# Mutating a nanobody against CbpM

The target is the chaperone modulatory protein CbpM from Paracoccus, possibly a single domain of it. Its site is mostly helical and mixes hydrophobic side chains with charged ones.

Target sequence: MADYTAEDLIAVIDDLTDARLTHYIRIRAVQPMISAQGTRFREVDRARVELLCNLSDCYGLDDDALSLVMSLLDEMHGLRGEVQALMQALAREPDDARRRISARIREVRTPDGSPDRH

Starting nanobody: DVQLVESGGGLVQPGGSLRLSCAASGRPLLLHVVGWFRQAPGKEREFVVAIDPLRETDDAVSLEGRFTISRDNAKNTVYLQINSLRPEDTAVYYCASALNAGWSPELWDLAVDYWGQGTLVTVSS

A model of the two together, with the target as the first chain:
């Protein structure tokens, strides 16, 4: 896995400064690893810092909002994993069971605005 | 509203490579999961690959890693790199975006909020 110093991140992420990176660490929006050589960042940490910069620049979020968005993204990621596990389990069922369940899900999730139904 | 426009399709020879682009307008895709789907003649649309806001990817296992997705948030654009092209990869390729988690062959169409118009990729035999 890639292993970045703070200087490496600043070099590869547009609009990232030492001040911004230090700030994101301070508010615990990113949690670097501590090593004998100082603060280190994994690839997932790089992606997180890049997103923090983009969110700050695009939406002007304050610290509380930024932390909330990142927390919600983390929860959505966890839910995606759970849904993917359910879909993998469903894919192992016989075709007739899969079709029935899919039809029920589609029935429940049909958007409002369908043609008249009586 | 988000509009998605695909480009980069065309005719290629087997074993070749192609890079597709999906440019978005209207709103940033920053918090969206963005994916690529394809529909071969006479077949149902199928999932190819997706990338989330933290750049984590999920791809269809049957494609053997030949399809690589990336995103450029500054340009509001997502890319699909297709390598080692085979005749069975001939299809219309669609860009799609959504906030929903989870993609499956049975339910992916319900998760998608926005679809592009598609770009044709033809691999000669």
């Amino acid at each position: 896995m890639a292993d970045y110093t703070a200087e490496d991140l600043i070099a590869v992420i547009d609009d990232l400064t030492d001040a911004r990176l230090t700030h994101y660490i301070r508010i615990r929006a990113v949690q670097p690893m501590i090593s004998a050589q100082g603060t280190r960042f994994r690839e997932v940490d790089r992606a997180r810092v890049e997103l923090l910069c983009n969110l700050s620049d695009c939406y002007g979020l304050d610290d509380d909002a930024l932390s909330l968005v990142m927390s919600l993204l983390d929860e959505m990621h966890g839910l995606r994993g759970e849904v993917q596990a359910l879909m993998q389990a469903l894919a192992r069922e016989p075709d007739d069971a899969r079709r029935r369940i899919s039809a029920r899900i589609r029935e429940v999730r049909t958007p409002d605005g369908s043609p008249d139904r009586h | 509203d988000v509009q998605l426009v695909e480009s980069g399709g065309g005719l290629v020879q087997p074993g070749g490579s192609l890079r597709l682009s999906c440019a978005a307008s209207g709103r940033p895709l920053l918090l969206h999961v963005v994916g690529w789907f394809r529909q071969a003649p006479g077949k149902e649309r199928e999932f190819v690959v997706a990338i989330d806001p933290l750049r984590e990817t999920d791809d269809a296992v049957s494609l053997e890693g030949r399809f690589t997705i990336s995103r450029d948030n500054a340009k509001n654009t997502v890319y699909l790199q297709i390598n080692s092209l085979r005749p069975e990869d001939t299809a219309v390729y669609y860009c799609a975006s959504a906030l929903n988690a989870g993609w499956s062959p049975e339910l992916w169409d319900l998760a998608v909020d926005y679809w592009g118009q598609g770009t044709l990729v033809t691999v000669s035999s």

Every structure and binding outcome here is computed, not measured. Residues are numbered sequentially along each chain, not by an antibody scheme. Each design is made from the best so far, called the parent sequence.

## p.Asn100Asp and p.Ala101Gly

Do p.Asn100Asp and p.Ala101Gly make the nanobody a weaker binder? No, it is predicted to be a stronger one, and both mutations carry forward.

In the binder's CDR3 loop, Asn100 grazes target Arg109, whereas Asp100 grazes target Met76. Binder position 101 lightly touches target Met76 and Arg80 either way. Such faint contacts do not explain the gain.

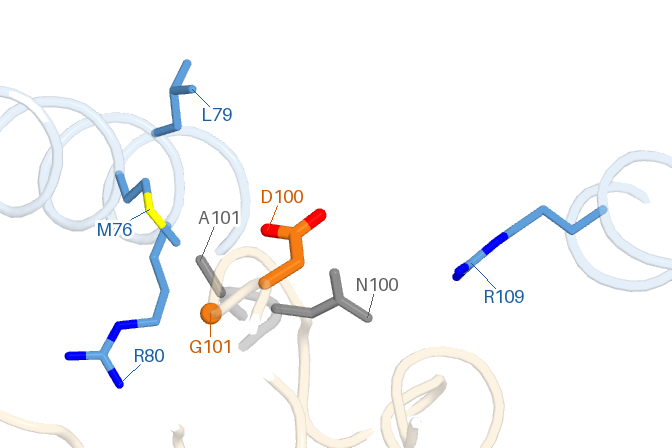
The p.Asn100Asp and p.Ala101Gly mutations, old side chains in gray and new in orange, with target Met76, Arg80 and Arg109 in blue. The close-ups each come from a single predicted structure, whose polar contacts are dashed; a bond that most other predictions lack is treated as absent in the text.

## p.Leu30Val, p.Leu31Ile and p.Gly101Ala

Could p.Leu30Val, p.Leu31Ile and p.Gly101Ala give a tighter hold? No, the modelled hold is looser, so the parent sequence stays.

In CDR1, Val30 keeps target Asn54, Leu55 and Cys58 and adds Tyr59, while binder Ile31 trades target Leu55 and Val69 for Leu73. Binder Ala101 only brushes the target. Side chains that branch nearer the backbone may fit this hydrophobic patch less well.

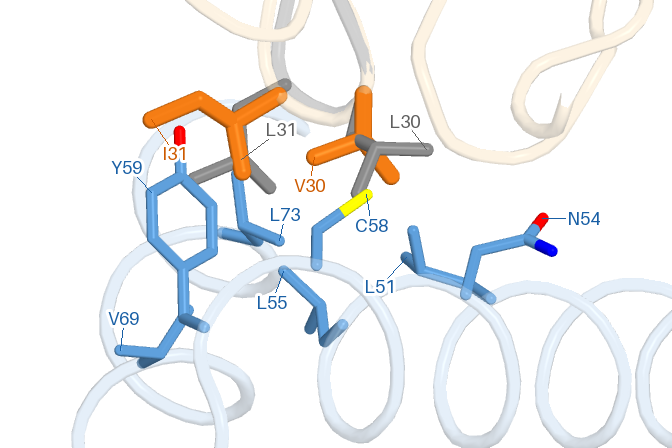
The p.Leu30Val and p.Leu31Ile mutations with target Leu55, Cys58, Val69 and Leu73.

## p.His32Asn, p.Val33Ile and p.Ser104Gly

Where does the design with p.His32Asn, p.Val33Ile and p.Ser104Gly land relative to the parent sequence? Above it in the predictions, and it becomes the new parent.

In CDR1, Ile33 gains packing against target Arg80, while position 32 has no lasting contact before or after. In CDR3, Gly104 skims target Met87, and neighbouring binder Trp103 now rests on target Val83 and Met87. Glycine may let the loop settle, though no mutation is isolated.

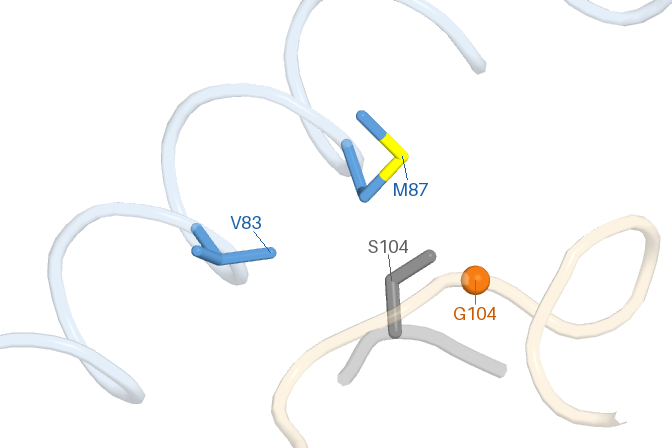
The p.Ser104Gly mutation with target Val83 and Met87.

## p.Glu106Arg and p.Asp109Pro

Are p.Glu106Arg and p.Asp109Pro bad news for binding? Yes, the prediction is very bad news, and both are dropped.

The parent's Glu106 forms a salt bridge with target Arg98 and a hydrogen bond with Ser102; its Asp109 pairs with target Arg106. The new design cannot be placed reliably, but removing both CDR3 acids plausibly spoils the charge match.

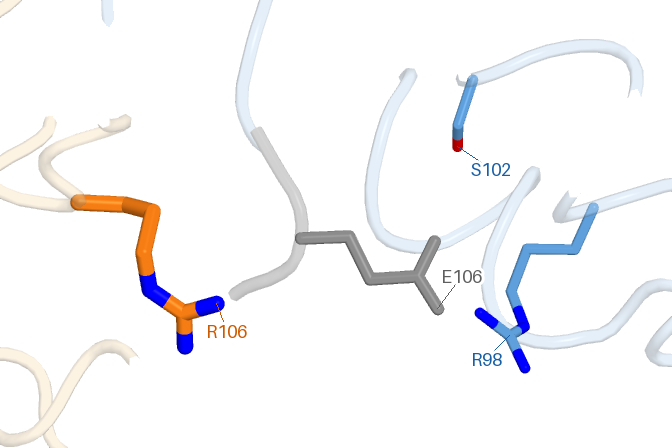
The p.Glu106Arg mutation, laid onto the parent's pose, with target Arg98 and Ser102.

## p.Leu54Phe and p.Leu107Tyr

What do p.Leu54Phe and p.Leu107Tyr do to affinity? They sharply reduce predicted affinity, and neither is kept.

In CDR2, Phe54 gains target His77 but loses Arg48. In CDR3, Tyr107 keeps target Met87, Ser102 and Ile105 but loses Arg106. Aromatic rings may be too bulky where leucines fit.

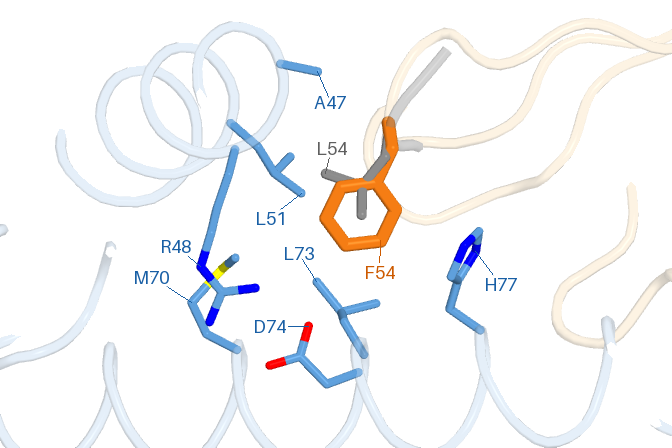
The p.Leu54Phe mutation with target Arg48, Leu51, Leu73 and His77.

## p.Leu54Ile, p.Gly102Arg and p.Gly104Arg

Which binds more tightly, the design with p.Leu54Ile, p.Gly102Arg and p.Gly104Arg or the parent sequence? The parent, by a wide computed margin, so it stays.

Binder Leu54 lies against target Arg48, Leu51 and Leu73, and both glycines brush target Met87. No trustworthy pose emerges afterwards. The added arginines might crowd CDR3 and repel the target's own.

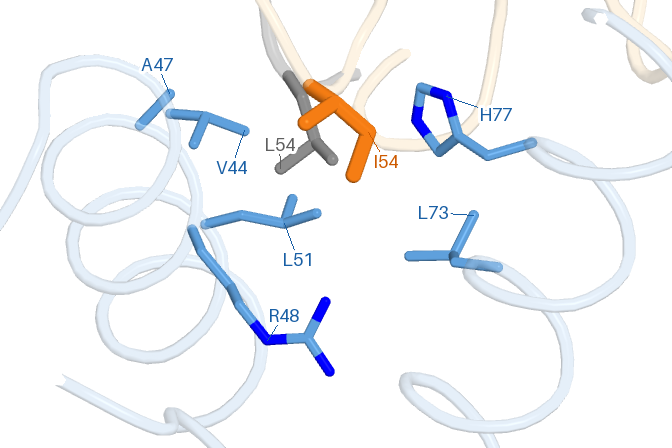
The p.Leu54Ile mutation with target Arg48, Leu51 and Leu73.

## p.Ile33Val, p.Leu99Val and p.Asp100Asn

Do p.Ile33Val, p.Leu99Val and p.Asp100Asn weaken the binder? No, they are predicted to strengthen it, and all enter the parent sequence.

Binder Asp100 gives up a salt bridge with target Arg109, but Asn100 packs against target Met76 and hydrogen-bonds to its backbone and to Arg80. Unlike a carboxylate, an amide can donate hydrogen bonds, which may help. Binder positions 33 and 99 ease away from target Arg80, while binder Asp52 gains packing there. The credit cannot be divided among the mutations.

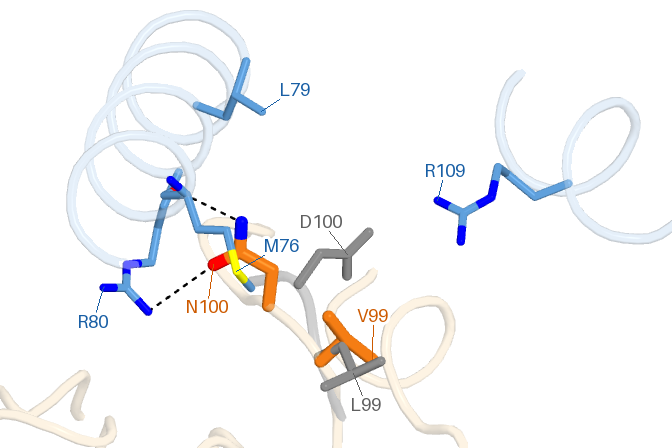
The p.Asp100Asn and p.Leu99Val mutations with target Met76, Arg80 and Arg109.

## p.Arg55Tyr, p.Val99Tyr and p.Asp109Trp

Could p.Arg55Tyr, p.Val99Tyr and p.Asp109Trp tighten the hold? No, a much looser hold is expected, and the design is set aside.

Salt bridges from binder Arg55 to target Glu50 and from binder Asp109 to target Arg106 vanish, and the pose moves. Binder Tyr55 meets target Ala47, while the binder's Tyr99 makes only faint contact and its Trp109 finds no steady partner. The rings apparently cannot replace the charge pairs.

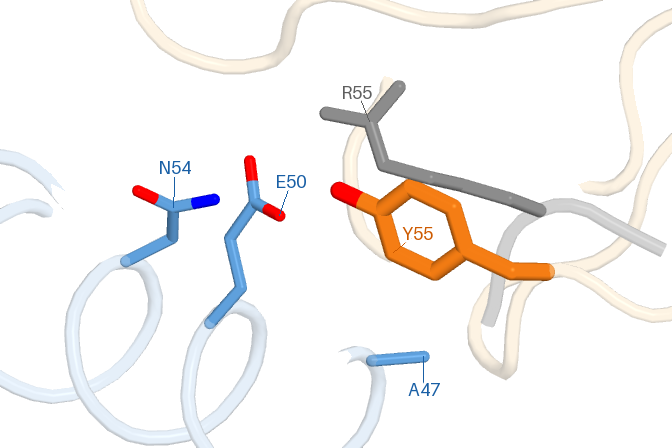
The p.Arg55Tyr mutation with target Ala47, Glu50 and Asn54.

## p.Pro28Glu, p.Asn100Asp and p.Leu107Arg

Where do p.Pro28Glu, p.Asn100Asp and p.Leu107Arg leave the design? Far below the parent sequence in predicted binding, so none is kept.

The binder shifts: its Glu28 loses target Tyr59, and its Asp100 lacks asparagine's hydrogen bonds. Binder Arg107 merely grazes target Met87, where leucine packs broadly, suggesting that charge suits this spot poorly.

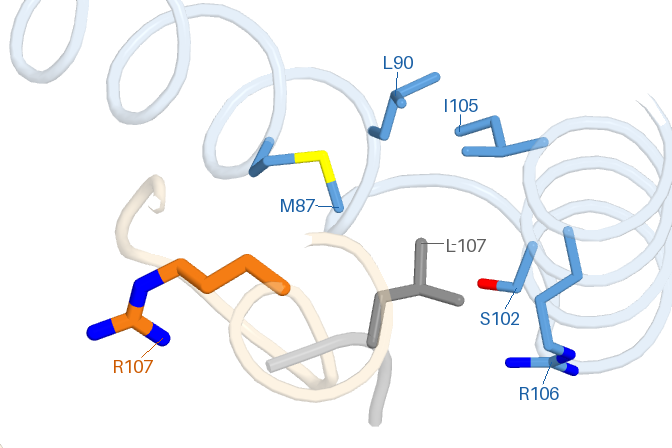
The p.Leu107Arg mutation with target Met87, Ser102, Ile105 and Arg106.

## p.Glu56Gln and p.Leu110Glu

Do p.Glu56Gln and p.Leu110Glu spell bad news for binding? Yes, computed binding is far worse, and the parent sequence stands.

Binder Gln56 keeps the hydrogen bond to target His77. Binder Glu110 gains a salt bridge with target Arg109 but loses leucine's packing against Arg106 and Arg109, and the pose changes. The hydrocarbon stems of these arginines may matter more here than their charges.

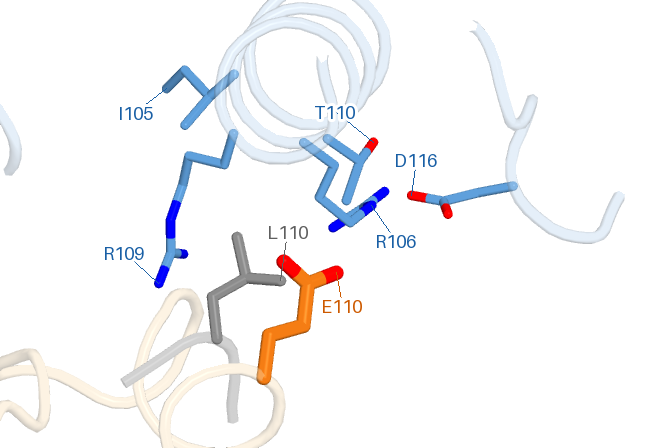
The p.Leu110Glu mutation with target Arg106 and Arg109.

## p.Gly104Arg, p.Leu110Gln and p.Asp113Leu

How do p.Gly104Arg, p.Leu110Gln and p.Asp113Leu affect affinity? They greatly reduce modelled affinity and are discarded.

Binder Gln110 only skims the target arginines that leucine lies against. Binder Arg104 brushes target Gln84, and binder Leu113 loses a faint contact with target Arg117. Lost packing may again contribute, as may the loss of binder Asn100's hydrogen bond to target Met76.

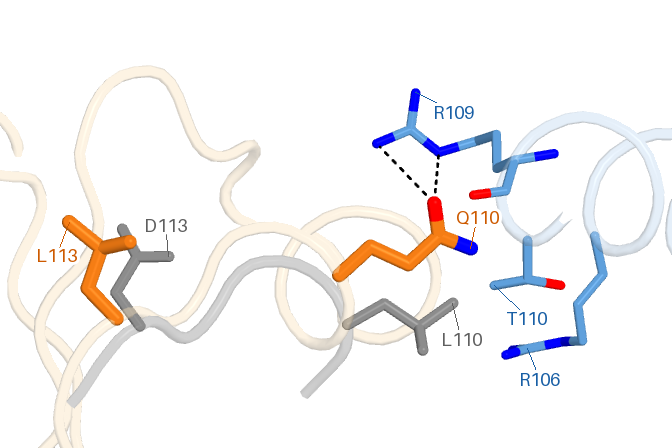
The p.Leu110Gln and p.Asp113Leu mutations, with the parent laid onto the new pose, beside target Arg106, Arg109 and Thr110.

## p.Pro28Val, p.Asn100Glu and p.Glu106His

Between the parent sequence and the design with p.Pro28Val, p.Asn100Glu and p.Glu106His, which binds more tightly? The parent is predicted to, by far, and is retained.

The mutations replace the binder's partners for target Cys58 and Tyr59, Met76 and Arg80, and Arg98 and Ser102, respectively. With no reliable pose, the new contacts are unknown, though losing the acid opposite target Arg98 is a plausible cost.

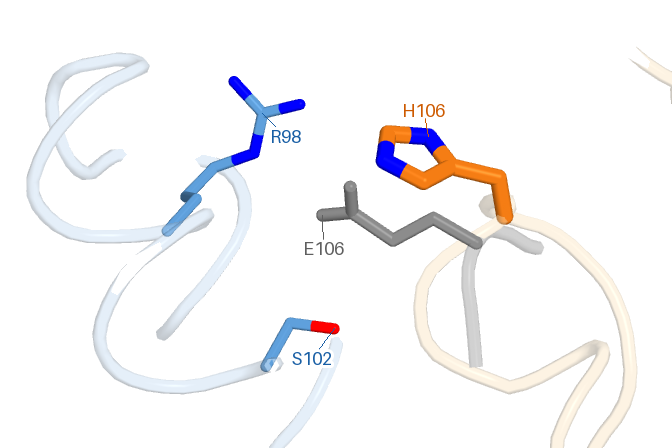
The p.Glu106His mutation with target Arg98 and Ser102.

## p.Leu31Ile, p.Arg55Gly and p.Gly104Asp

Do p.Leu31Ile, p.Arg55Gly and p.Gly104Asp make a weaker binder? Yes, a much weaker one by prediction, so the parent sequence remains.

Binder Ile31 keeps target Leu73 but again loses Leu55 and Val69, and binder Gly55 cannot pair with target Glu50. New packing of binder Asp104 against target Met87 seems not to compensate.

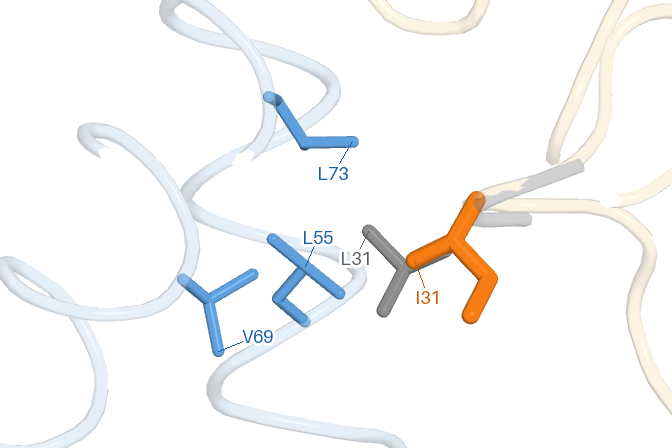
The p.Leu31Ile mutation with target Leu55, Val69 and Leu73.

## p.Pro28Ile, p.Asp109Gln and p.Leu110Asp

Could p.Pro28Ile, p.Asp109Gln and p.Leu110Asp give a firmer grip? No, the computed grip is far looser, and none carries forward.

In the parent, Pro28 rests on target Cys58 and Tyr59, while binder Asp109 and Leu110 engage target Arg106 through charge and packing. The new placement is uncertain, but neutral glutamine and short, polar aspartate seem ill suited to those CDR3 roles.

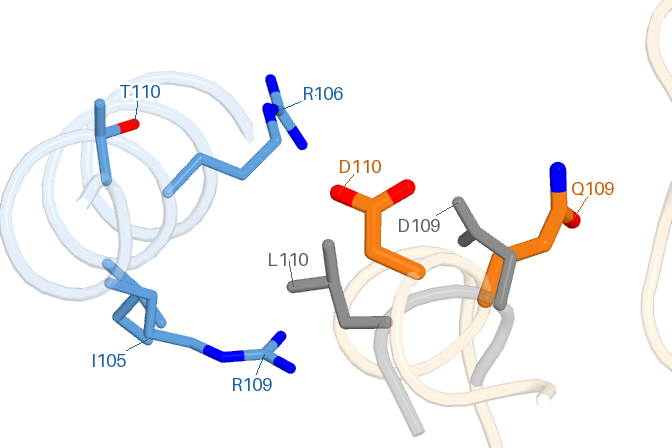
The p.Leu110Asp and p.Asp109Gln mutations with target Arg106 and Arg109.

## p.Leu54Ser, p.Glu106Phe and p.Asp113Leu

Where does the design with p.Leu54Ser, p.Glu106Phe and p.Asp113Leu land? Far below the parent sequence in the predictions, and it is dropped.

No dependable pose shows why. Serine probably forfeits binder Leu54's packing against target Arg48 and Leu51, and phenylalanine cannot form a salt bridge with target Arg98. Binder Asp113 has little contact to lose.

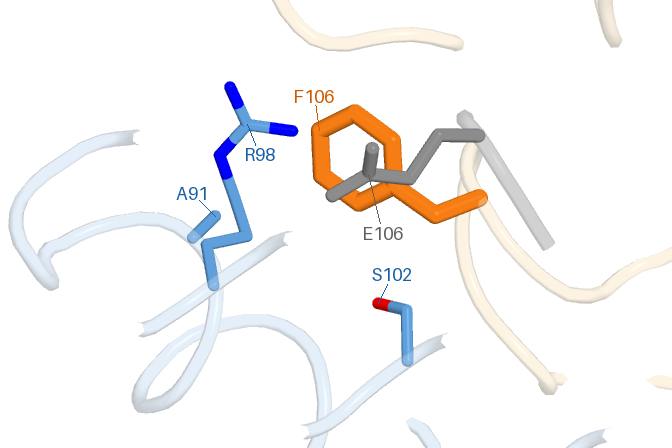
The p.Glu106Phe mutation with target Ala91, Arg98 and Ser102.

## What does CbpM want from a binder?

The best design is the one produced by p.Ile33Val, p.Leu99Val and p.Asp100Asn. With positions 33 and 100 restored, it differs from the start by p.His32Asn, p.Leu99Val, p.Ala101Gly and p.Ser104Gly. It is predicted to bind far better than the start, with a confidently modelled interface.

Final sequence: DVQLVESGGGLVQPGGSLRLSCAASGRPLLLNVVGWFRQAPGKEREFVVAIDPLRETDDAVSLEGRFTISRDNAKNTVYLQINSLRPEDTAVYYCASAVNGGWGPELWDLAVDYWGQGTLVTVSS

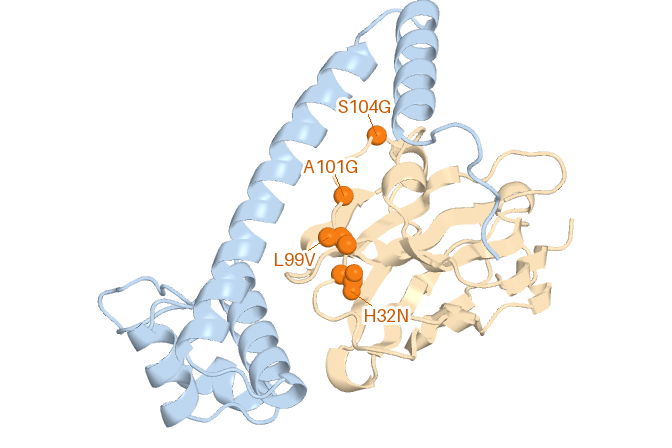
The final complex, target in pale blue and binder in pale orange, with side chains that differ from the start as orange spheres.

Because the mutations come in groups, single-position preferences are inferences. The predictions favor binder Pro28 and leucines at 30, 31 and 54 against the target patch formed by Leu51, Leu55, Cys58, Tyr59, Val69 and Leu73. In CDR3, they favor Trp103, Leu107 and Leu110 against target Val83, Met87, Ile105 and the nearby arginines.

Among polar contacts, they favor binder Arg55 opposite target Glu50, an amide at binder position 100 beside target Met76, and acids at binder positions 52, 106 and 109 facing target Arg80, Arg98 and Arg106, respectively. They lean against breaking these pairs, charging the binder's glycines at 102 and 104, or exchanging its interface leucines for aromatic, polar or beta-branched residues.